Student: A methionine on a strand of the Pediococcus reductase lies in the site this minibinder faces. What suits the surface around it?

The target sequence is: MLIRYSESNRKVTMGILSFMDGLSNMELINKTIDIFSENDNKLIYLQKNNDQFIGVALVIIDNNCVILDRMAFIPNENTVYNQNDILRSLQSIYPHKRLMGSLKTASVLERFEMSQNHEE

The starting binder is: MKKKEKKILEKIISKVFKKKFGDFVDKSDFKIIGLSSSVVFLKDGSISKKYKIQVLSYKTKKIYDFLIDEDKGKFAVVLYDEDGLLEIAVL

Predicted structure:
């Protein structure tokens, strides 16, 4: 389940983002949260399973597209199932936008799209 | 890569560069320095072609990344540099 970020979630969001490669500096983590909070077209989603926040999705939108810019997960939760759950949830939230990846998420998106063809 | 396919990608790159930077850009202003592509069958049975393209601009002396999804003749494009997202376009 994806939940929209609020400032009450800042600490947990920082904790999850610290597991992302290249984002181990607290100053950079705070800057990332601030950037994704300052613009109407940039959103932070928290992934919640069984009363626990297990992931964060950094999302960019415009009129036609929803872009999964980055994902982060707590240890042992960076699984194909949880990655696909984020993508499926974004399709549900934005049913009229084209779902796209970033440089960091393009392969995850491609795998997700291929898996949707296997519903037999 | 087919000649026709390369021409289409170069036109898309030029259009997105023009959209972002406002300057006229044609194929002599840049060089494709990396390219990968894949084909994905979507749930509705249609085909999506996906491109990941590295481009060196001779005007800015910088390397850019293009992610391009083609579906039913429409192109969704995301442009990146080293600092992050620069532009989104649907063509």
């Amino acid at each position: 389940m994806l939940i929209r970020y609020s400032e009450s979630n800042r600490k947990v969001t920082m904790g999850i983002l610290s597991f992302m490669d290249g984002l181990s500096n607290m100053e950079l983590i705070n800057k990332t949260i601030d950037i994704f909070s300052e613009n109407d077209n940039k959103l932070i989603y928290l992934q919640k399973n069984n009363d626990q926040f297990i992931g964060v999705a950094l999302v960019i939108i415009d009129n036609n597209c929803v872009i999964l810019d980055r994902m982060a997960f707590i240890p042992n939760e960076n699984t194909v199932y949880n990655q696909n759950d984020i993508l499926r949830s974004l399709q549900s939230i934005y049913p009229h936008k084209r779902l796209m990846g970033s440089l960091k998420t393009a392969s995850v998106l491609e795998r997700f799209e291929m898996s949707q063809n296997h519903e037999e | 890569m087919k000649k026709k396919e390369k021409k289409i990608l170069e036109k898309i790159i030029s259009k997105v560069f023009k959209k972002k930077f406002g300057d006229f850009v044609d194929k002599s202003d840049f060089k494709i320095i990396g390219l990968s592509s894949s084909v994905v069958f979507l749930k509705d049975g249609s085909i999506s072609k996906k491109y990941k393209i590295q481009v060196l601009s001779y005007k800015t002396k910088k390397i850019y990344d293009f992610l391009i999804d083609e579906d039913k003749g429409k192109f969704a494009v995301v442009l990146y540099d080293e600092d992050g997202l620069l532009e989104i376009a649907v063509l």

Tutor: We can compare each variant with the incumbent, the best design so far. All structures and binding outcomes here are computed, not measured.

Student: Is the substitution D69V predicted to strengthen or weaken binding?

Tutor: It is predicted to weaken it. Asp69, on the binder's third strand, rests against target Met100, close to the like charge of target Glu113. Valine removes that charge pairing, but the variant cannot be placed reliably, so its contacts offer no explanation.

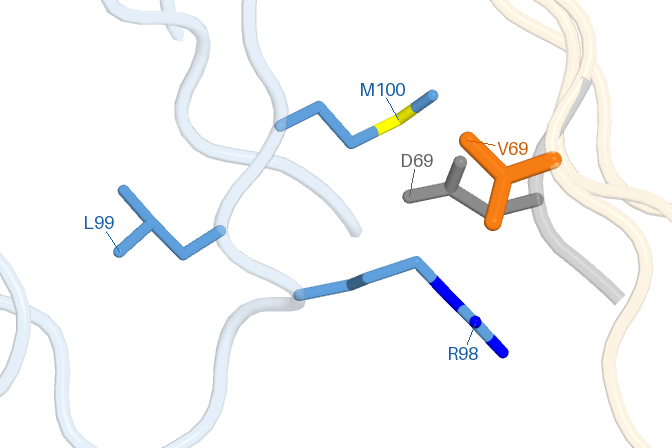
D69V, with the old side chain in gray, the new one in orange, and target Arg98, Leu99 and Met100 in blue. Here and below, any dashes link polar atoms that lie close in one sampled model; only those that persist from model to model count as bonds in the text.

Student: What is the expected outcome of F41N?

Tutor: Probably unchanged binding. Either residue at this first-strand position makes a backbone hydrogen bond to target Asn117, which needs no particular side chain. Binder Ile88 loses contact with target Asp62 and Cys65 at no evident cost. The starting design stays.

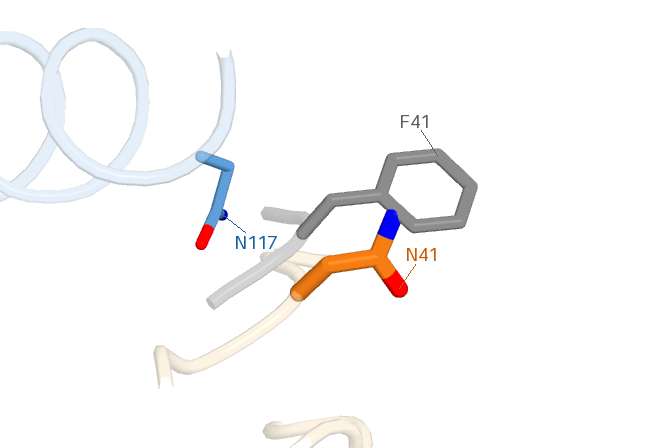
F41N beside target Asn117.

Student: Is A76F predicted to improve on the incumbent?

Tutor: Yes, by a large margin, and it becomes the incumbent. Alanine on the fourth strand touches only target Met100, whereas phenylalanine lies against Arg98 too. The ring probably covers nonpolar parts of both long side chains that a methyl group cannot reach.

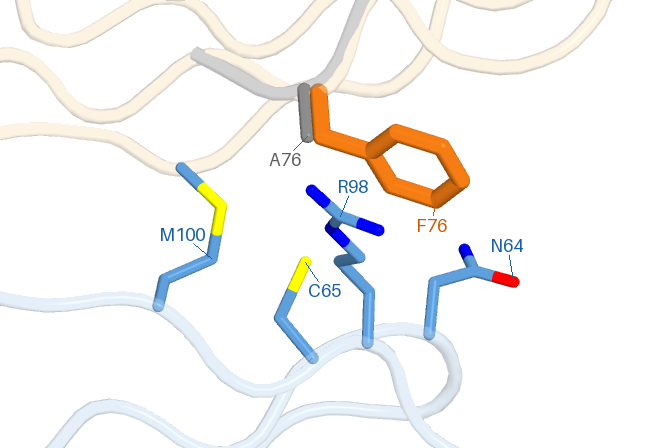
A76F with target Asn64, Cys65, Arg98 and Met100.

Student: Is D71P worth pursuing for binding?

Tutor: No, it is predicted to bind worse. Proline on the third strand still touches target Arg98 but gives up aspartate's salt bridge to it, and binder Asp69 comes off target Met100. The lost polar contact or a distorted strand could be responsible.

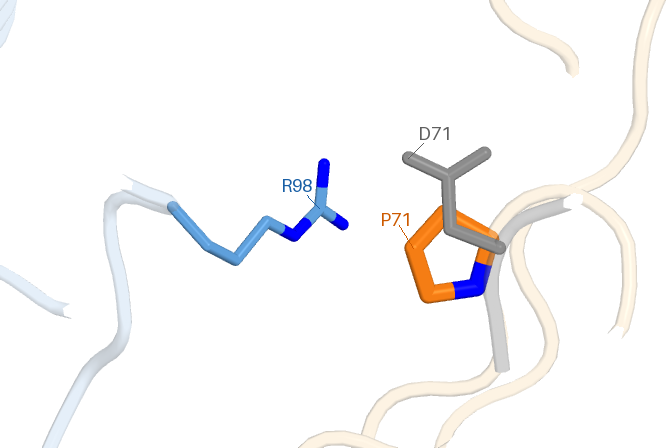
D71P beside target Arg98.

Student: Give me the expected outcome of K50N relative to the incumbent.

Tutor: Likely much impaired. Lys50, on the binder's second strand, forms a salt bridge with target Glu113, while asparagine offers only a hydrogen bond. The positive charge seems valuable despite sitting near target Arg98.

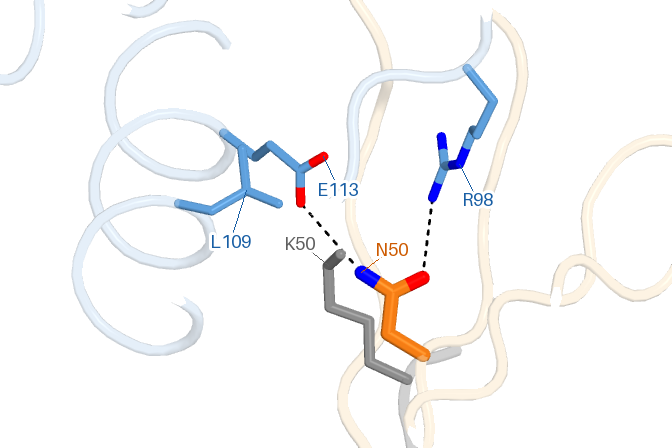
K50N with target Arg98, Leu109 and Glu113.

Student: Does D69G make a stronger or a weaker binder?

Tutor: A far weaker one, in the prediction. In this incumbent, Asp69 lies against target Arg98 and Met100 and forms a salt bridge with the arginine. The glycine variant has no dependable bound arrangement. Like valine, glycine lacks a carboxylate, which may be the shared problem.

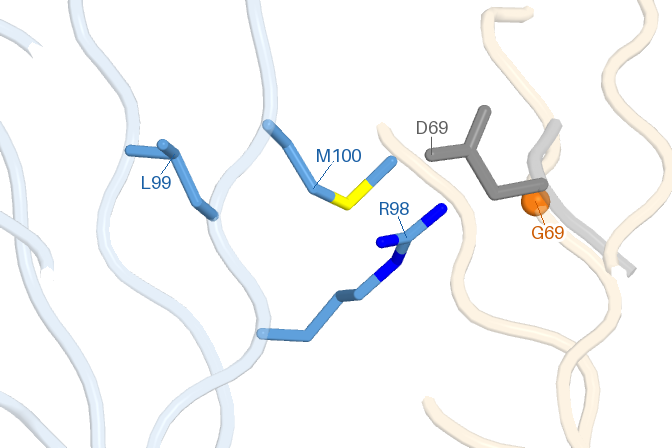
D69G with target Arg98, Leu99 and Met100.

Student: Is K52D predicted to strengthen or weaken binding?

Tutor: Neither; predicted binding stays about the same. Lys52 on the binder's second strand only grazes target Leu103, and aspartate makes no lasting contact. The position seems peripheral enough to tolerate a charge reversal. Lysine stays.

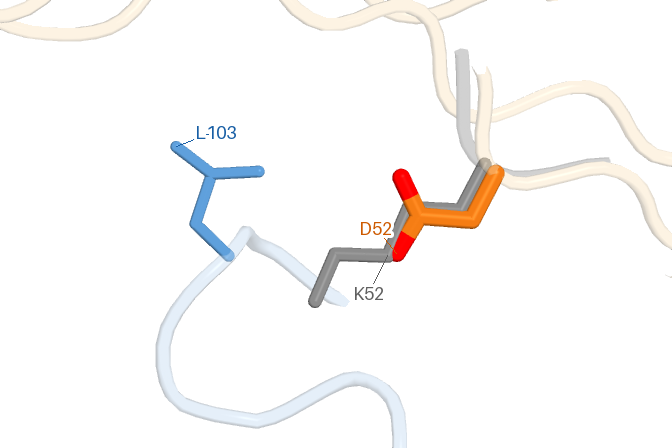
K52D beside target Leu103.

Student: What outcome is expected for D65F?

Tutor: Probably unchanged binding, so it is not kept. Both side chains lean on target Leu103 from the third strand, and binder Leu85 gains contact with target Ile67. Phenylalanine looks a better partner for leucine, and the contacts do not explain why it adds nothing.

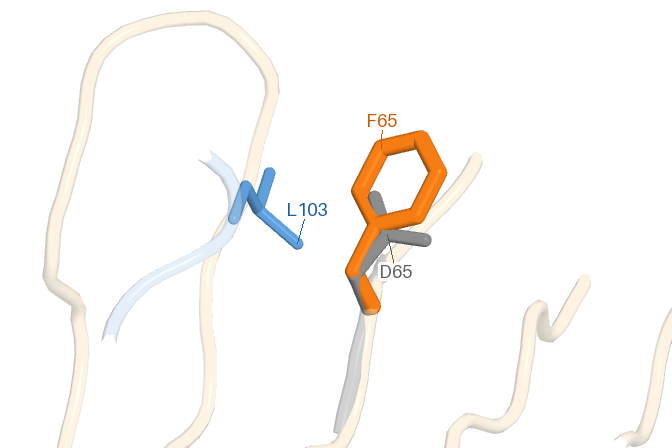
D65F beside target Leu103.

Student: Would D71S be a predicted improvement?

Tutor: No, roughly equal, and the incumbent stands. Serine replaces the salt bridge to target Arg98 with a hydrogen bond, and binder Leu85 again reaches target Ile67. Taken with the proline step, this suggests that a small polar residue suffices here, even uncharged.

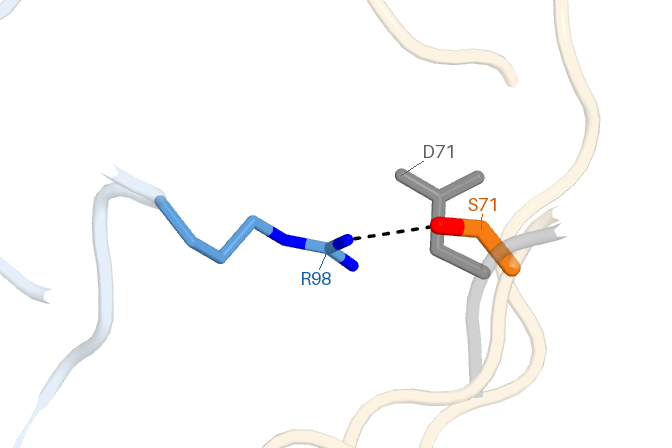
D71S beside target Arg98.

Student: Is S38N+K50R worth pursuing?

Tutor: No, its modelled binding is worse. Ser38 on the binder's first strand hydrogen-bonds to target Glu110, which asparagine hardly meets. Arginine keeps lysine's salt bridge to target Glu113 and its closeness to Arg98. Binder Lys52 gains a salt bridge to target Glu110, and binder Asp69 no longer crowds target Glu113. The lost hydrogen bond may matter, but neither substitution appears alone.

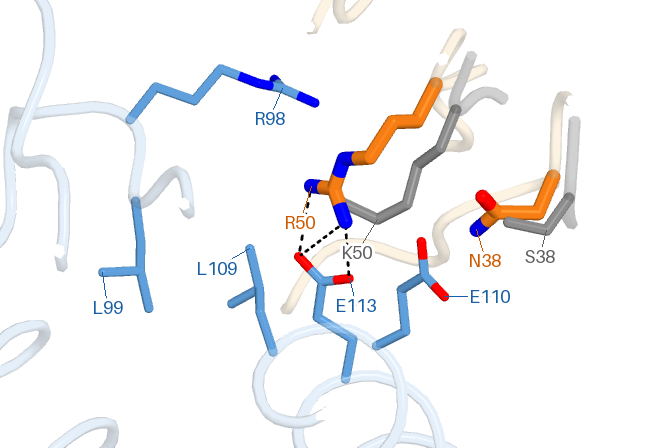
S38N+K50R with target Arg98, Leu109, Glu110 and Glu113.

Student: How is I88N expected to compare with the incumbent?

Tutor: Likely severely impaired. Ile88, on the binder's fifth strand, nestles against target Asp62, Cys65 and Ile67. Asparagine only brushes Asp62 and Ile67, although binder Leu85 picks up contact with the latter. A polar amide probably suits this partly nonpolar patch poorly.

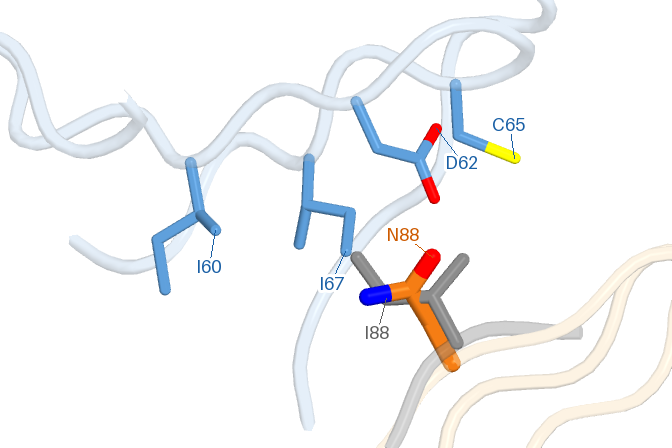
I88N with target Ile60, Asp62, Cys65 and Ile67.

Student: Which describes L67P, a stronger binder or a weaker one?

Tutor: A much weaker one, as computed. Binder Leu67 sits against target Ser102, and the proline variant finds no trustworthy placement. Proline lacks a backbone NH and restricts the chain's shape, so it may disrupt the third strand.

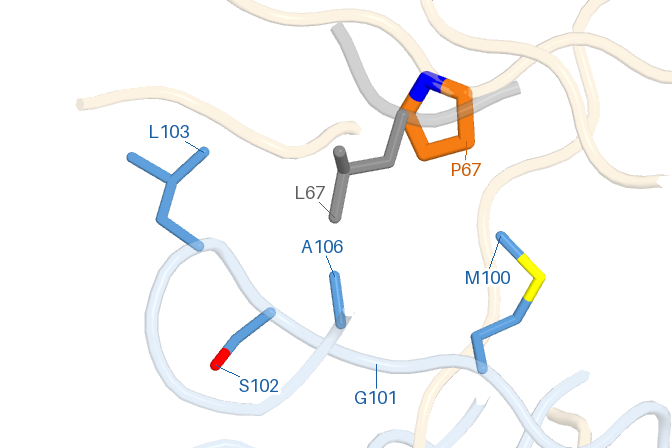
L67P laid onto the earlier design's pose, with target Met100, Gly101, Ser102, Leu103 and Ala106.

Student: Is F41E predicted to strengthen or weaken binding?

Tutor: It is predicted to strengthen it, and joins A76F in the incumbent. Binder Phe41 by now only skims target Asn117, whereas glutamate lies against it and makes a hydrogen bond. Binder Leu42 also settles onto target Glu113. Since asparagine brings no gain in the starting design, glutamate's reach or charge may matter more than polarity alone.

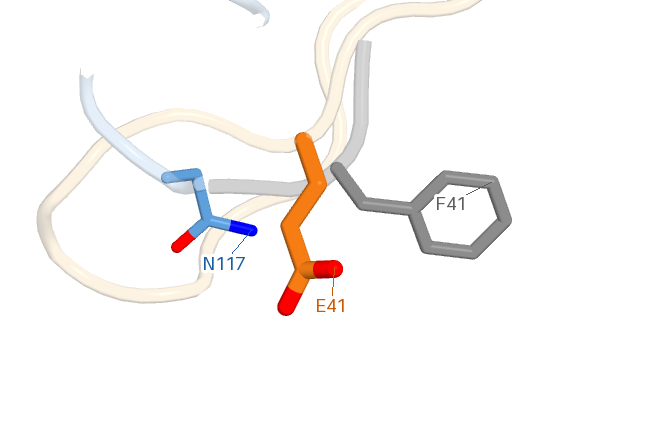
F41E beside target Asn117.

Student: What is the expected outcome of S38P+D65N?

Tutor: Probably greatly diminished binding. Proline loses serine's hydrogen bond to target Glu110, while asparagine keeps aspartate's contact with target Leu103. Binder Val40 leaves target Glu110 as binder Lys50 and Lys52 engage it, and binder Lys43 gains a backbone hydrogen bond to target Asn117. Proline in a strand is the likelier cause, though this step cannot separate the two.

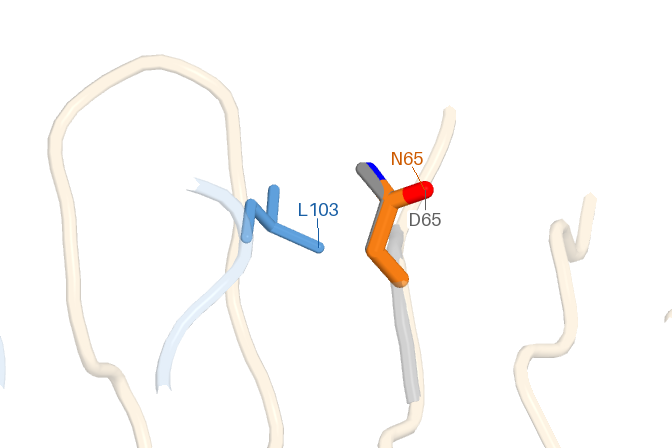
D65N beside target Leu103.

Student: Give me the expected outcome of K50N on the present incumbent.

Tutor: Likely much impaired again. The salt bridge to target Glu113 disappears, and asparagine scarcely reaches that residue or target Arg98. Binder Val40 also loses target Glu110. Both backgrounds point to the importance of the charge pair.

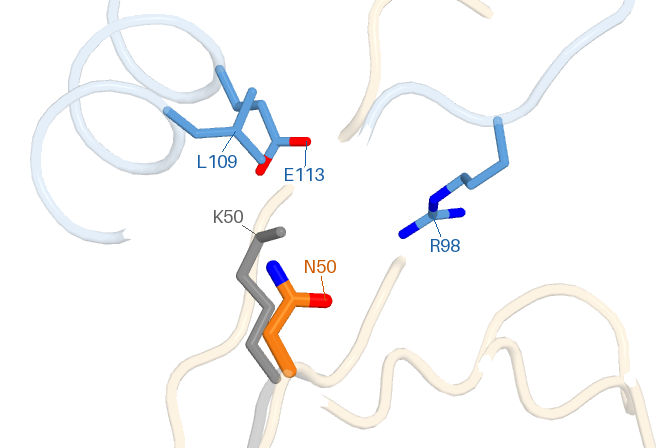
K50N with target Arg98, Leu109 and Glu113.

Student: Is Y80N+L85W worth pursuing?

Tutor: No, it is predicted to bind worse. Tyr80 on the binder's fourth strand covers target Ser102 and Leu103, and asparagine retains only Leu103. Binder Leu85 touches target Ile60 and Ile67; tryptophan keeps Ile60, trades Ile67 for Ser102, and hydrogen-bonds to the target's own Asp69. Either the lost tyrosine ring or the bulkier tryptophan could explain the result.

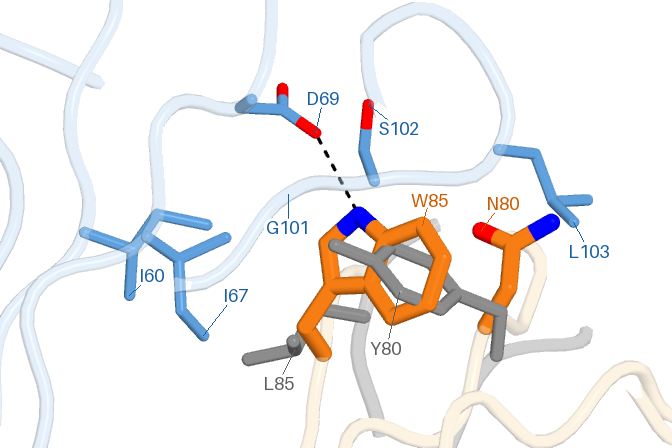
Y80N+L85W with target Ile60, Ile67, Asp69, Ser102 and Leu103.

Student: How is D69E+V78Q expected to fare against the incumbent?

Tutor: Likely improved, and both substitutions are kept. Glutamate preserves aspartate's salt bridge to target Arg98 and contact with Met100, though it no longer lies along the arginine. Glutamine on the fourth strand retains valine's contacts with target Ile67 and Met100 and adds a hydrogen bond to the backbone of Gly101. Two like-charge pairings vanish: binder position 69 with target Glu113, and binder Lys50 with target Arg98. Binder Leu67 gains target Leu103, while binder Ile88 loses target Cys65. The new bond and reduced repulsion may both help, but neither substitution can be credited alone.

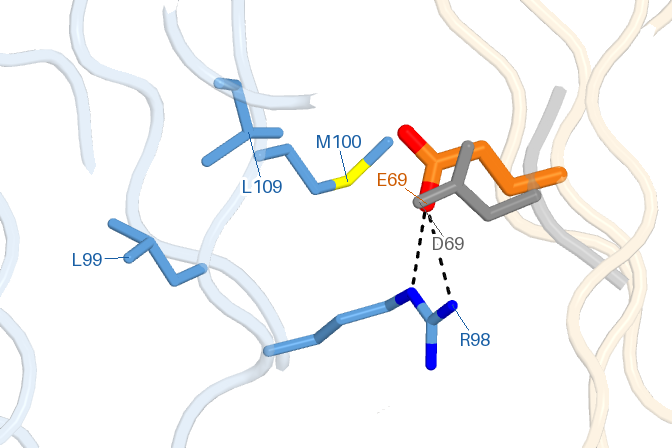
D69E with target Arg98, Leu99, Met100 and Leu109.

Student: Which design is best overall?

Tutor: The one carrying F41E+D69E+A76F+V78Q. It is predicted to bind far better than the start, with a confidently modelled interface.

Its sequence is: MKKKEKKILEKIISKVFKKKFGDFVDKSDFKIIGLSSSVVELKDGSISKKYKIQVLSYKTKKIYDFLIEEDKGKFFVQLYDEDGLLEIAVL

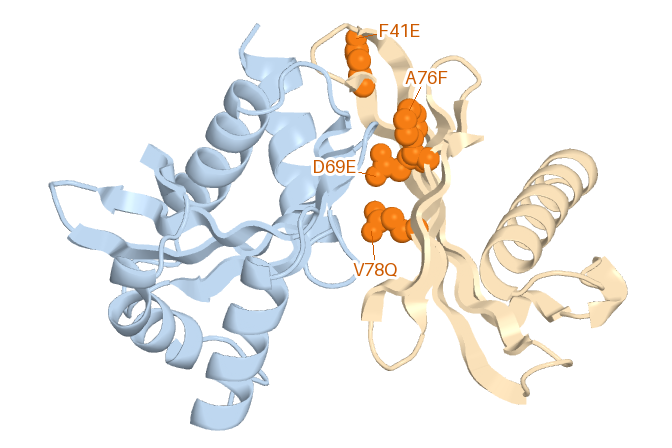
The final complex, with the target in pale blue, the binder in pale orange, and side chains that differ from the start as orange spheres.

Student: So what does this target want from a binder?

Tutor: The predictions favor a sheet that combines nonpolar cover with well-placed charges. The clearest gain comes from an aromatic ring at binder position 76, over target Arg98 and Met100. They also favor an acid at 69 facing target Arg98, lysine at 50 for target Glu113, a hydrophobic side chain at 88 against target Ile67, and glutamate at 41 beside target Asn117.

Support for binder Ser38, Gln78, Tyr80 and Leu85, and for glutamate over aspartate at 69, is less direct because it comes from paired substitutions. Binder positions 52 and 65 appear tolerant, and 71 accepts aspartate or serine. The predictions argue against proline in these strands, removing the charge at 50 or 69, and putting a polar amide at 88.